An asparagine sits in a loop just beyond a helix of the target, a DUF1493 domain-containing protein from Enterobacterales, offering an amide that can both donate and accept hydrogen bonds. The binder that faces it is a nanobody. All complexes described here are computer models, and the outcomes are predicted from them rather than measured.

Target sequence: MMSTEDGVRALIKKHFWEMADEDSLSTGQYCVLPEDALAFFEEYFAVFNLNYSSFDFRKYFPQEGIFFLPNAMLPDYLKSDKHQPSPLTVQMLIASAKAGCWIDD

Starting nanobody, numbered sequentially rather than by an antibody scheme: EVQLVESGGGLVQPGGSLRLSCAASGFTFSDYHMSWVRQAPGKGLEWVATINGNGKFADYVDSVKGRFTISRDNAKKSLYLQMNSLRAEDTAVYYCAKNPRSRGGFDYRGQGTLVTVSS

In silico complex, binder last:
């Protein structure tokens, strides 16, 4: 039986590469594309049996919108986000997997 | 209604072994991380071990690593703790606990089972 930390690191390596605890999927030198992040999180929540109801993907991977249309003309799911990406670190992934639910404080 | 019933506690000499069991009902057992927590006489609750819903991942407090093994049988809705190389410091009431699926403390715990490690 594997430790939760080892399981999370193995999944990160499967989808991306080896990352340090402070490395972020969403910011910095080793950030990943949103599409690749979506694929990773789909497996992550399933493999670790996590409740993801509090997980806000757009907090970490803001939506860009449609560059030639103002947000007022778009439905909510297509509107661009105005905030900067929040860091999504390996430490956060390990802590949430151990807890059984998403934790992003 | 969630119910957790622990069993398997007793008196054992140092170096001995015990296997604790927890029978769970009233929730979809395989959806939840499950934990063992313990309370030594006059002390607060201490987390001992956690196992994820599918039983593939487990974590332990450092003081029990290599001596204790958490396991689950989702078909029987049962949680187990194999305790080997027992020490006097392991003396406590052991509780089975259902981890929350949202932020917060443990949702439920049972009545506990007493483990006494004494010469």

The asparagine is target N49. In the starting design, the binder's CDR2 meets it with N52, G53 and N54, then runs alongside the target's N-terminus from K56 to D59. H33 of CDR1 hydrogen-bonds to the backbone of target A97, while CDR3 lies near target N51 and the C-terminal loop. Each variant is made from, and compared with, the best sequence so far, called the working design.

The first mutation, S102D, puts a carboxylate on a CDR3 position where serine only grazes target N51 and C101. Predicted affinity rises, and the variant becomes the working design. The aspartate touches the same residues just as lightly, and the salt bridge between binder R103 and target D105 is lost, so the contacts do not explain the gain.

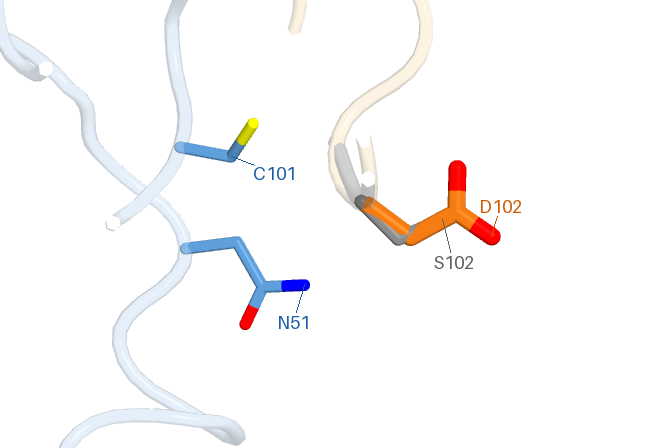
S102D beside target N51 and C101, with the old side chain gray, the new one orange and target residues blue. Here and below, any dashes link polar atoms that lie close in one sampled model; a bond that most other predictions lack is treated as absent in the text.

In CDR2, N52 hydrogen-bonds to target N49, and N52V exchanges its amide for a branched hydrocarbon of similar size. The variant is far inferior by the score and is set aside. Valine packs against target F48 but cannot keep the bond to N49, and binder N54 loses a hydrogen bond to N49 as well. The asparagines probably work as a network, for which a new nonpolar contact is poor compensation.

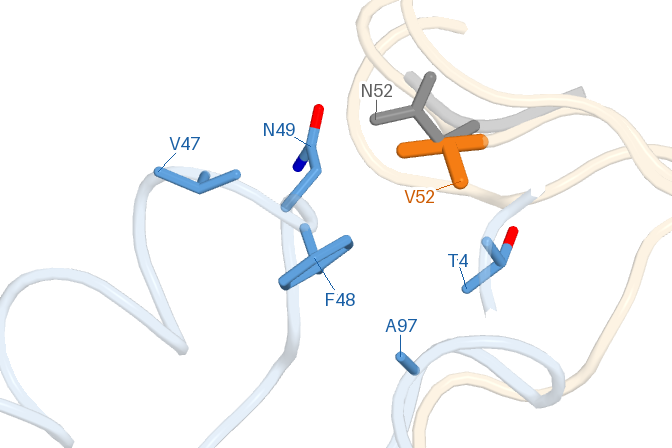
N52V with target V47, F48 and N49.

The neighboring G53 makes only glancing contact with target N49 in the working design. G53Y gives it a large aromatic side chain. Predicted affinity falls steeply, so glycine stays. The variant cannot be placed on the target with confidence; plausibly the turn has no room for a ring, or needs backbone angles that glycine adopts most easily.

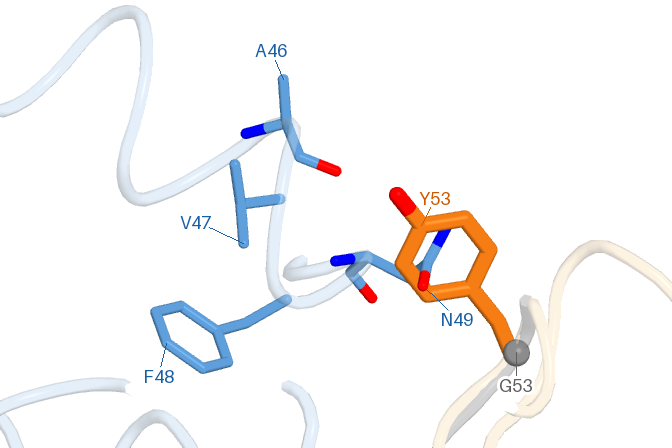
G53Y overlaid on the earlier pose, near target A46, V47, F48 and N49.

R101T shortens a CDR3 arginine that hydrogen-bonds to the backbone of target N49, rests against N51 and bonds to N51 through its own backbone. The mutation is predicted to be harmless but offers no advantage, and R101 is kept. Threonine merely brushes target N51 and C101. The arginine's contacts may be worth little on balance, since ordering and desolvating a long, charged side chain has a cost.

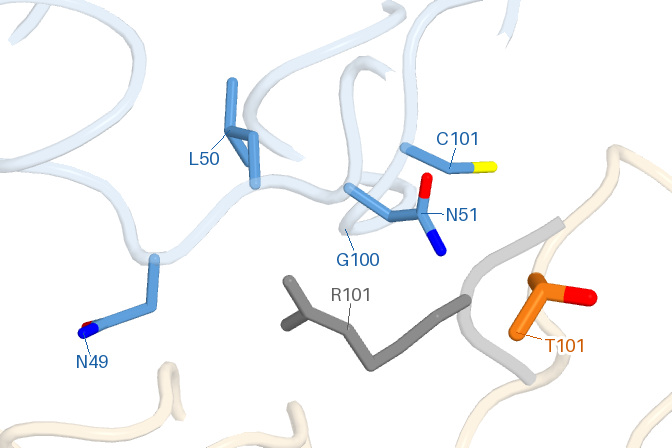
R101T among target N49, L50, N51 and C101.

D102Y returns to the CDR3 aspartate at the fringe of target N51 and C101, replacing its charge with a phenol ring. This is predicted to be very harmful, and the aspartate remains. Tyrosine makes the same faint contacts, which leaves the loss unexplained. With aspartate ahead of both serine and tyrosine, an effect of charge or loop conformation is possible.

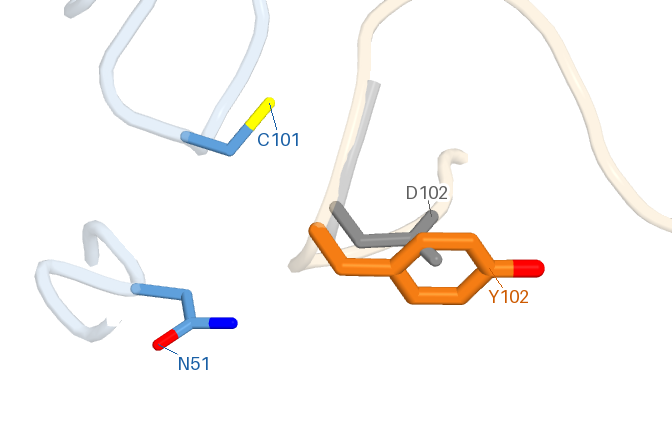
D102Y next to target N51 and C101.

Farther along CDR3, G104 scarcely reaches target A99, C101 and I103. G104P swaps the most flexible residue for the most constrained. The mutation is predicted to be helpful and joins S102D in the working design. Proline packs against target C101 and I103; elsewhere, the backbone of binder G53 regains a hydrogen bond to N49 seen in the starting design, while that of R101 loses its bond to N51. The ring likely supplies a compact nonpolar surface and may also steady the loop.

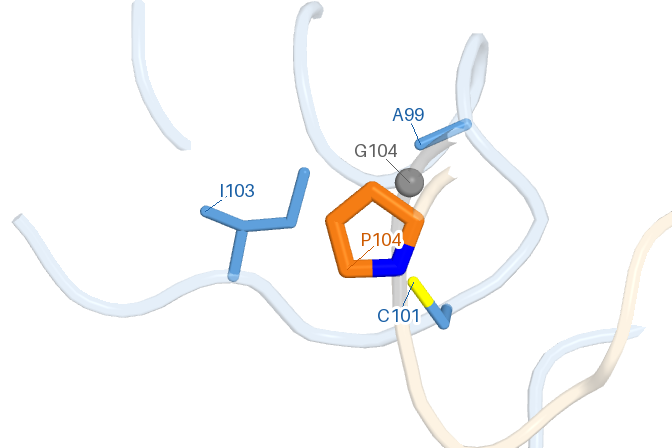
G104P with target A99, C101 and I103.

K56 of CDR2 pairs with target M2 through a hydrogen bond between their backbones. K56D shortens the side chain and reverses its charge. By the score the variant is far inferior, and it is dropped. No reliable pose emerges to show why. Aspartate is a poor fit for extended strands and might disturb the pairing, or its negative charge might be unwelcome here.

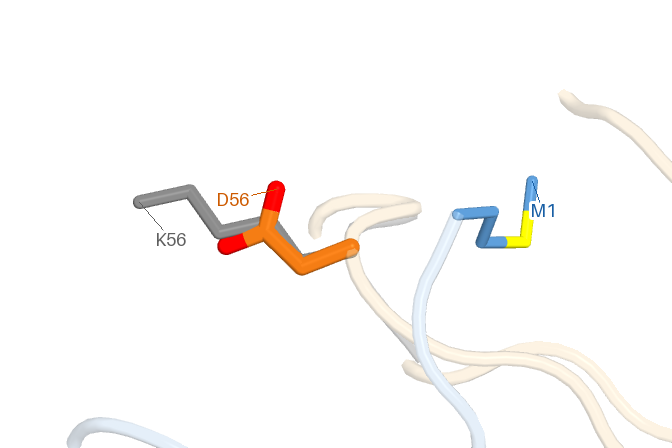
K56D superimposed on the earlier pose, beside target M1.

On the same stretch of the binder, A58 lies against target M1 and also bonds backbone to backbone with M2. With A58P, predicted affinity falls sharply, and alanine is retained. Proline still touches M1, but the bond to M2 disappears, as does the packing of binder I51 against M1. Proline has no amide hydrogen to donate, so the residue that suits position 104 probably breaks the strand pairing here.

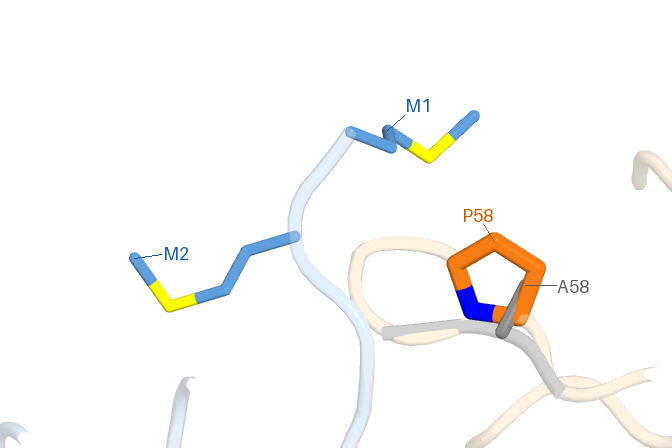
A58P alongside target M1 and M2.

Between those positions, binder F57 nestles among target M2, S3, T4, G7, V47 and F48. F57D replaces the ring with a small acid. The change is predicted to be severely harmful and is not adopted. Modeling yields no trustworthy arrangement of the complex. The likely reason is that aspartate leaves a largely nonpolar hollow unfilled while bringing in a charge that is costly to bury.

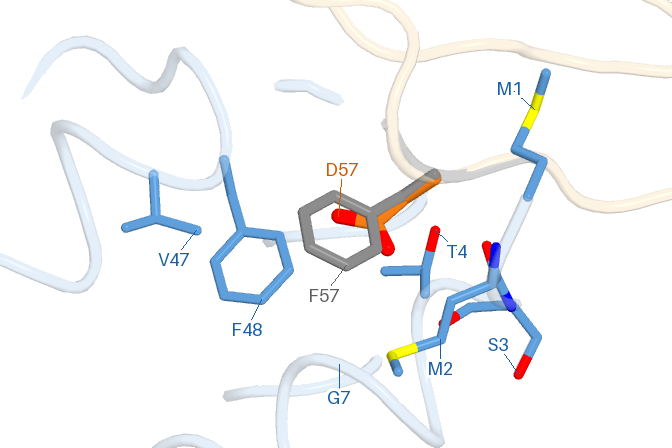
F57D placed on the earlier pose, among target M2, T4, G7, V47 and F48.

K56M takes the lysine whose backbone pairs with target M2 and substitutes an uncharged chain of similar reach. Predicted affinity is essentially unchanged, and the working design keeps lysine. Methionine preserves the backbone bond. Read together with K56D, this suggests that the positive charge is dispensable, provided the side chain is compatible with the pairing.

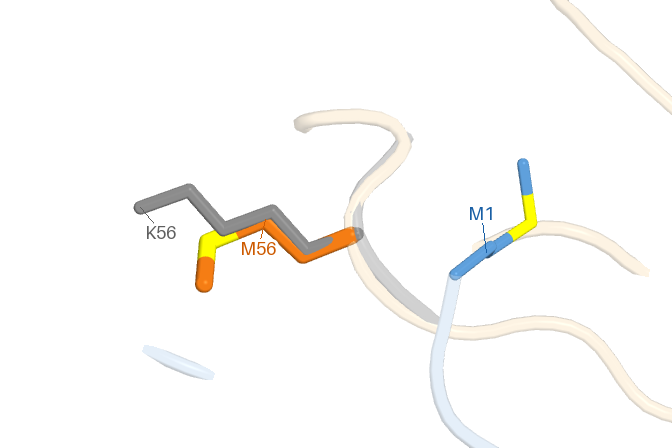
K56M near target M1.

F57I keeps a hydrophobic residue where the binder's phenyl ring spans the target's N-terminal segment, V47 and F48, but makes it smaller and branched. The variant is greatly inferior by the score, so F57 stays. Its position on the target is too uncertain for contacts to be read. Since both isoleucine and aspartate fare badly, the hollow appears to require the size or flatness of the ring, beyond simple hydrophobicity.

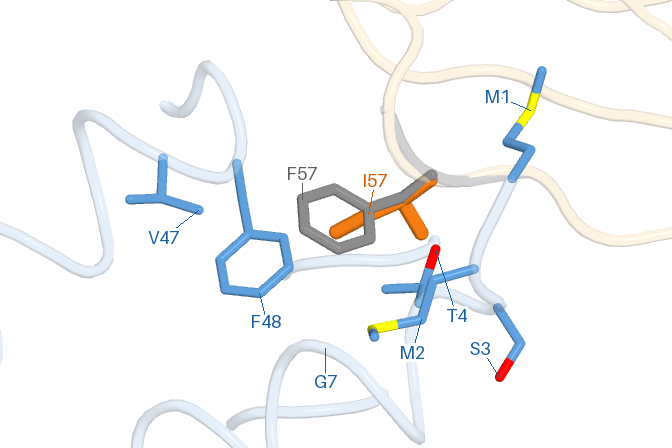
F57I overlaid on the earlier pose, with target M2, T4, G7, V47 and F48.

Binder D59 hydrogen-bonds to both the backbone and the side chain of target T4, and lies against T4 and K98. D59K reverses its charge. A large fall in predicted affinity follows, and the mutation is discarded. There is no dependable model of the new contacts. A carboxylate is well suited to the exposed amide groups at the start of a helix, where T4 sits; lysine cannot accept such bonds and may also be repelled by target K98.

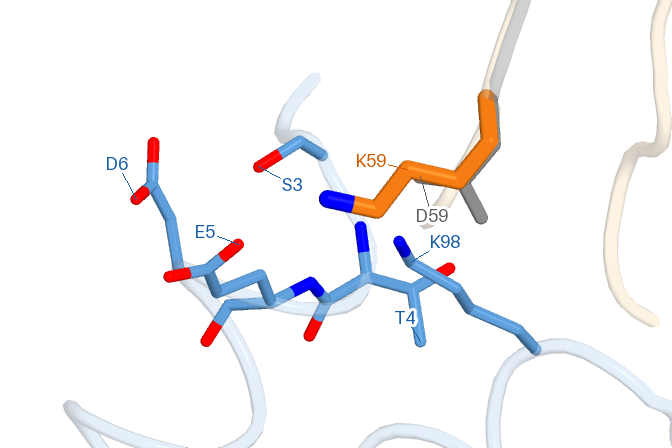
D59K superimposed on the earlier pose, near target T4, E5 and K98.

In CDR3, P104 rests on target C101 and I103, and P104W offers that patch a much larger ring system. The result is inferior by the score, leaving proline in place. Tryptophan packs against target A99 and I103, while binder R101 recovers its backbone bond to N51 and G53 loses its bond to N49. Extra bulk seems to shift how the loops sit without replacing what proline provides.

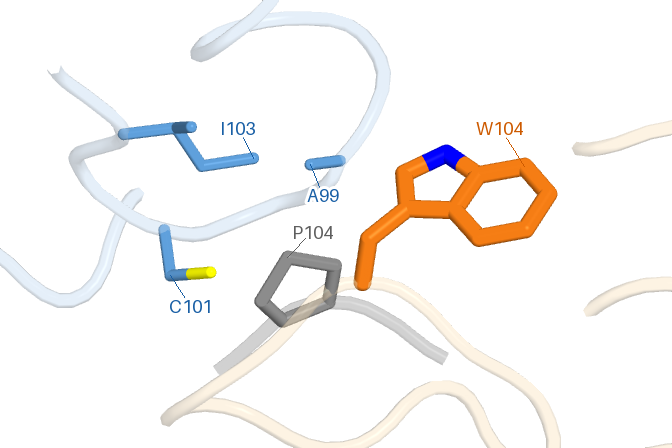
P104W beside target A99, C101 and I103.

P104S instead trades the same proline, with its contacts to target C101 and I103, for a small polar residue. It is predicted to be harmful and is not carried forward. Serine has no lasting contact with the target, although binder H33 now packs against N49 and the R101 backbone bonds to N51. Proline's lead over glycine, tryptophan and serine points to a combination of compact packing and backbone restraint.

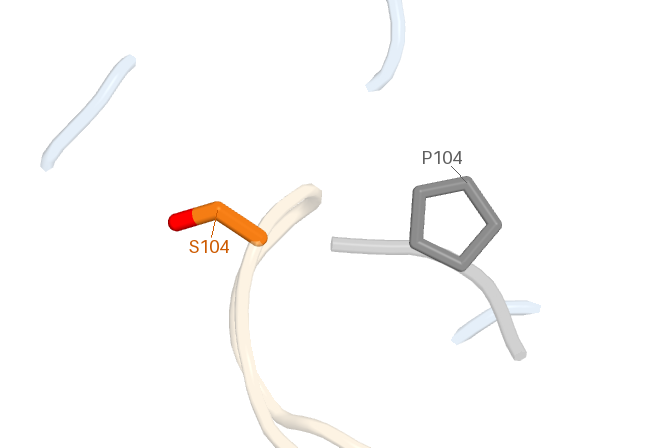
P104S, with the earlier binder overlaid on the new pose.

In the working design, binder R101 now hydrogen-bonds to the backbone of target L50 and leans on N51. R101Y makes this residue aromatic. Predicted affinity falls, and arginine is retained. Tyrosine packs against N51 and bonds to it through the backbone, but the L50 bond is gone, along with the bond from binder G53 to N49 and the packing of P104 against C101. Threonine is tolerated here, albeit before G104P, so the loss may owe more to the ring disturbing other contacts than to the absence of arginine.

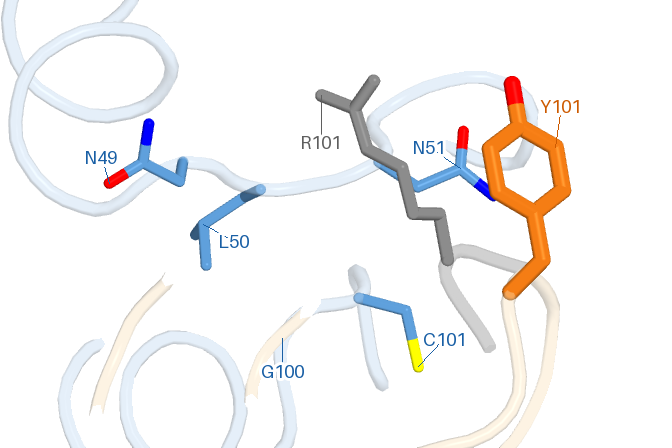
R101Y among target N49, L50, N51 and C101.

G53V adds a small branched side chain to the CDR2 glycine, whose backbone now hydrogen-bonds to target N49. The mutation is predicted to be highly harmful, and the working design stands. No convincing bound pose is found. With valine and tyrosine both poorly tolerated, tight space or a backbone shape peculiar to glycine remains the likely explanation.

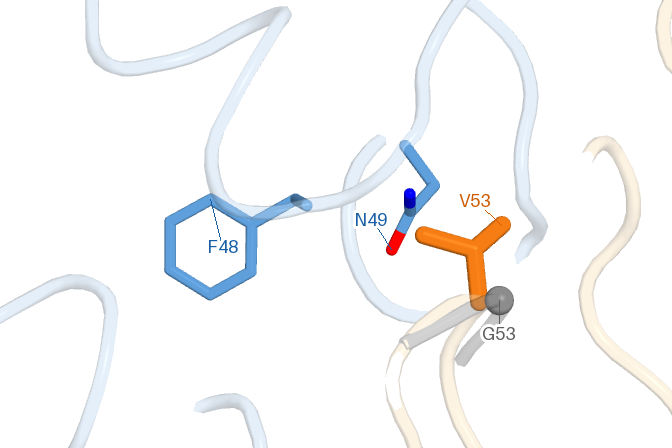
G53V placed on the earlier pose, next to target F48 and N49.

The best design of the series carries S102D and G104P. It is far superior to the starting nanobody by the score, and its interface is predicted with confidence.

Final sequence: EVQLVESGGGLVQPGGSLRLSCAASGFTFSDYHMSWVRQAPGKGLEWVATINGNGKFADYVDSVKGRFTISRDNAKKSLYLQMNSLRAEDTAVYYCAKNPRDRPGFDYRGQGTLVTVSS

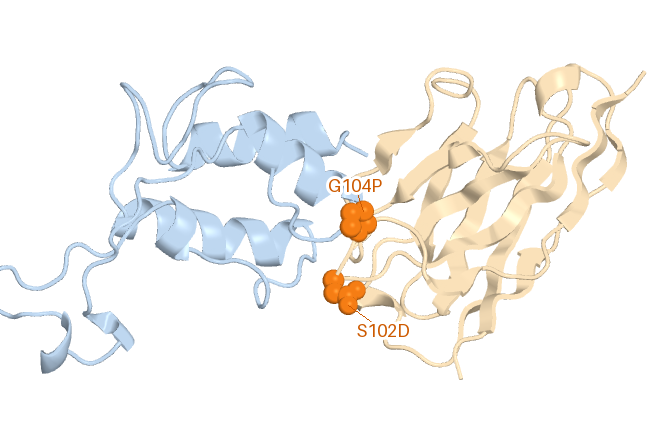
The whole final complex, with the target pale blue, the binder pale orange and the side chains of D102 and P104 as orange spheres.

Against this target, the predictions favor an interface carried by CDR2. Binder N52 and N54 supply amides around target N49, with glycine between them at 53. An aromatic ring at 57 fills the space between the target's N-terminal segment, V47 and F48, and a carboxylate at 59 meets target T4. Positions 56 and 58 need backbones able to pair with target M2, with lysine or methionine serving about equally at 56 and alanine at 58. In CDR3, the models prefer proline at 104 against target C101 and I103, and aspartate at 102 for reasons the contacts do not reveal; position 101 accepts arginine or, in the one setting tried, threonine.

The predictions argue against valine at 52, added bulk at 53, aspartate at 56, loss of the ring at 57, proline at 58 and charge reversal at 59. In CDR3, they disfavor large aromatic residues at 101, 102 and 104, as well as small, flexible ones at 104 that leave the target's nonpolar patch uncovered.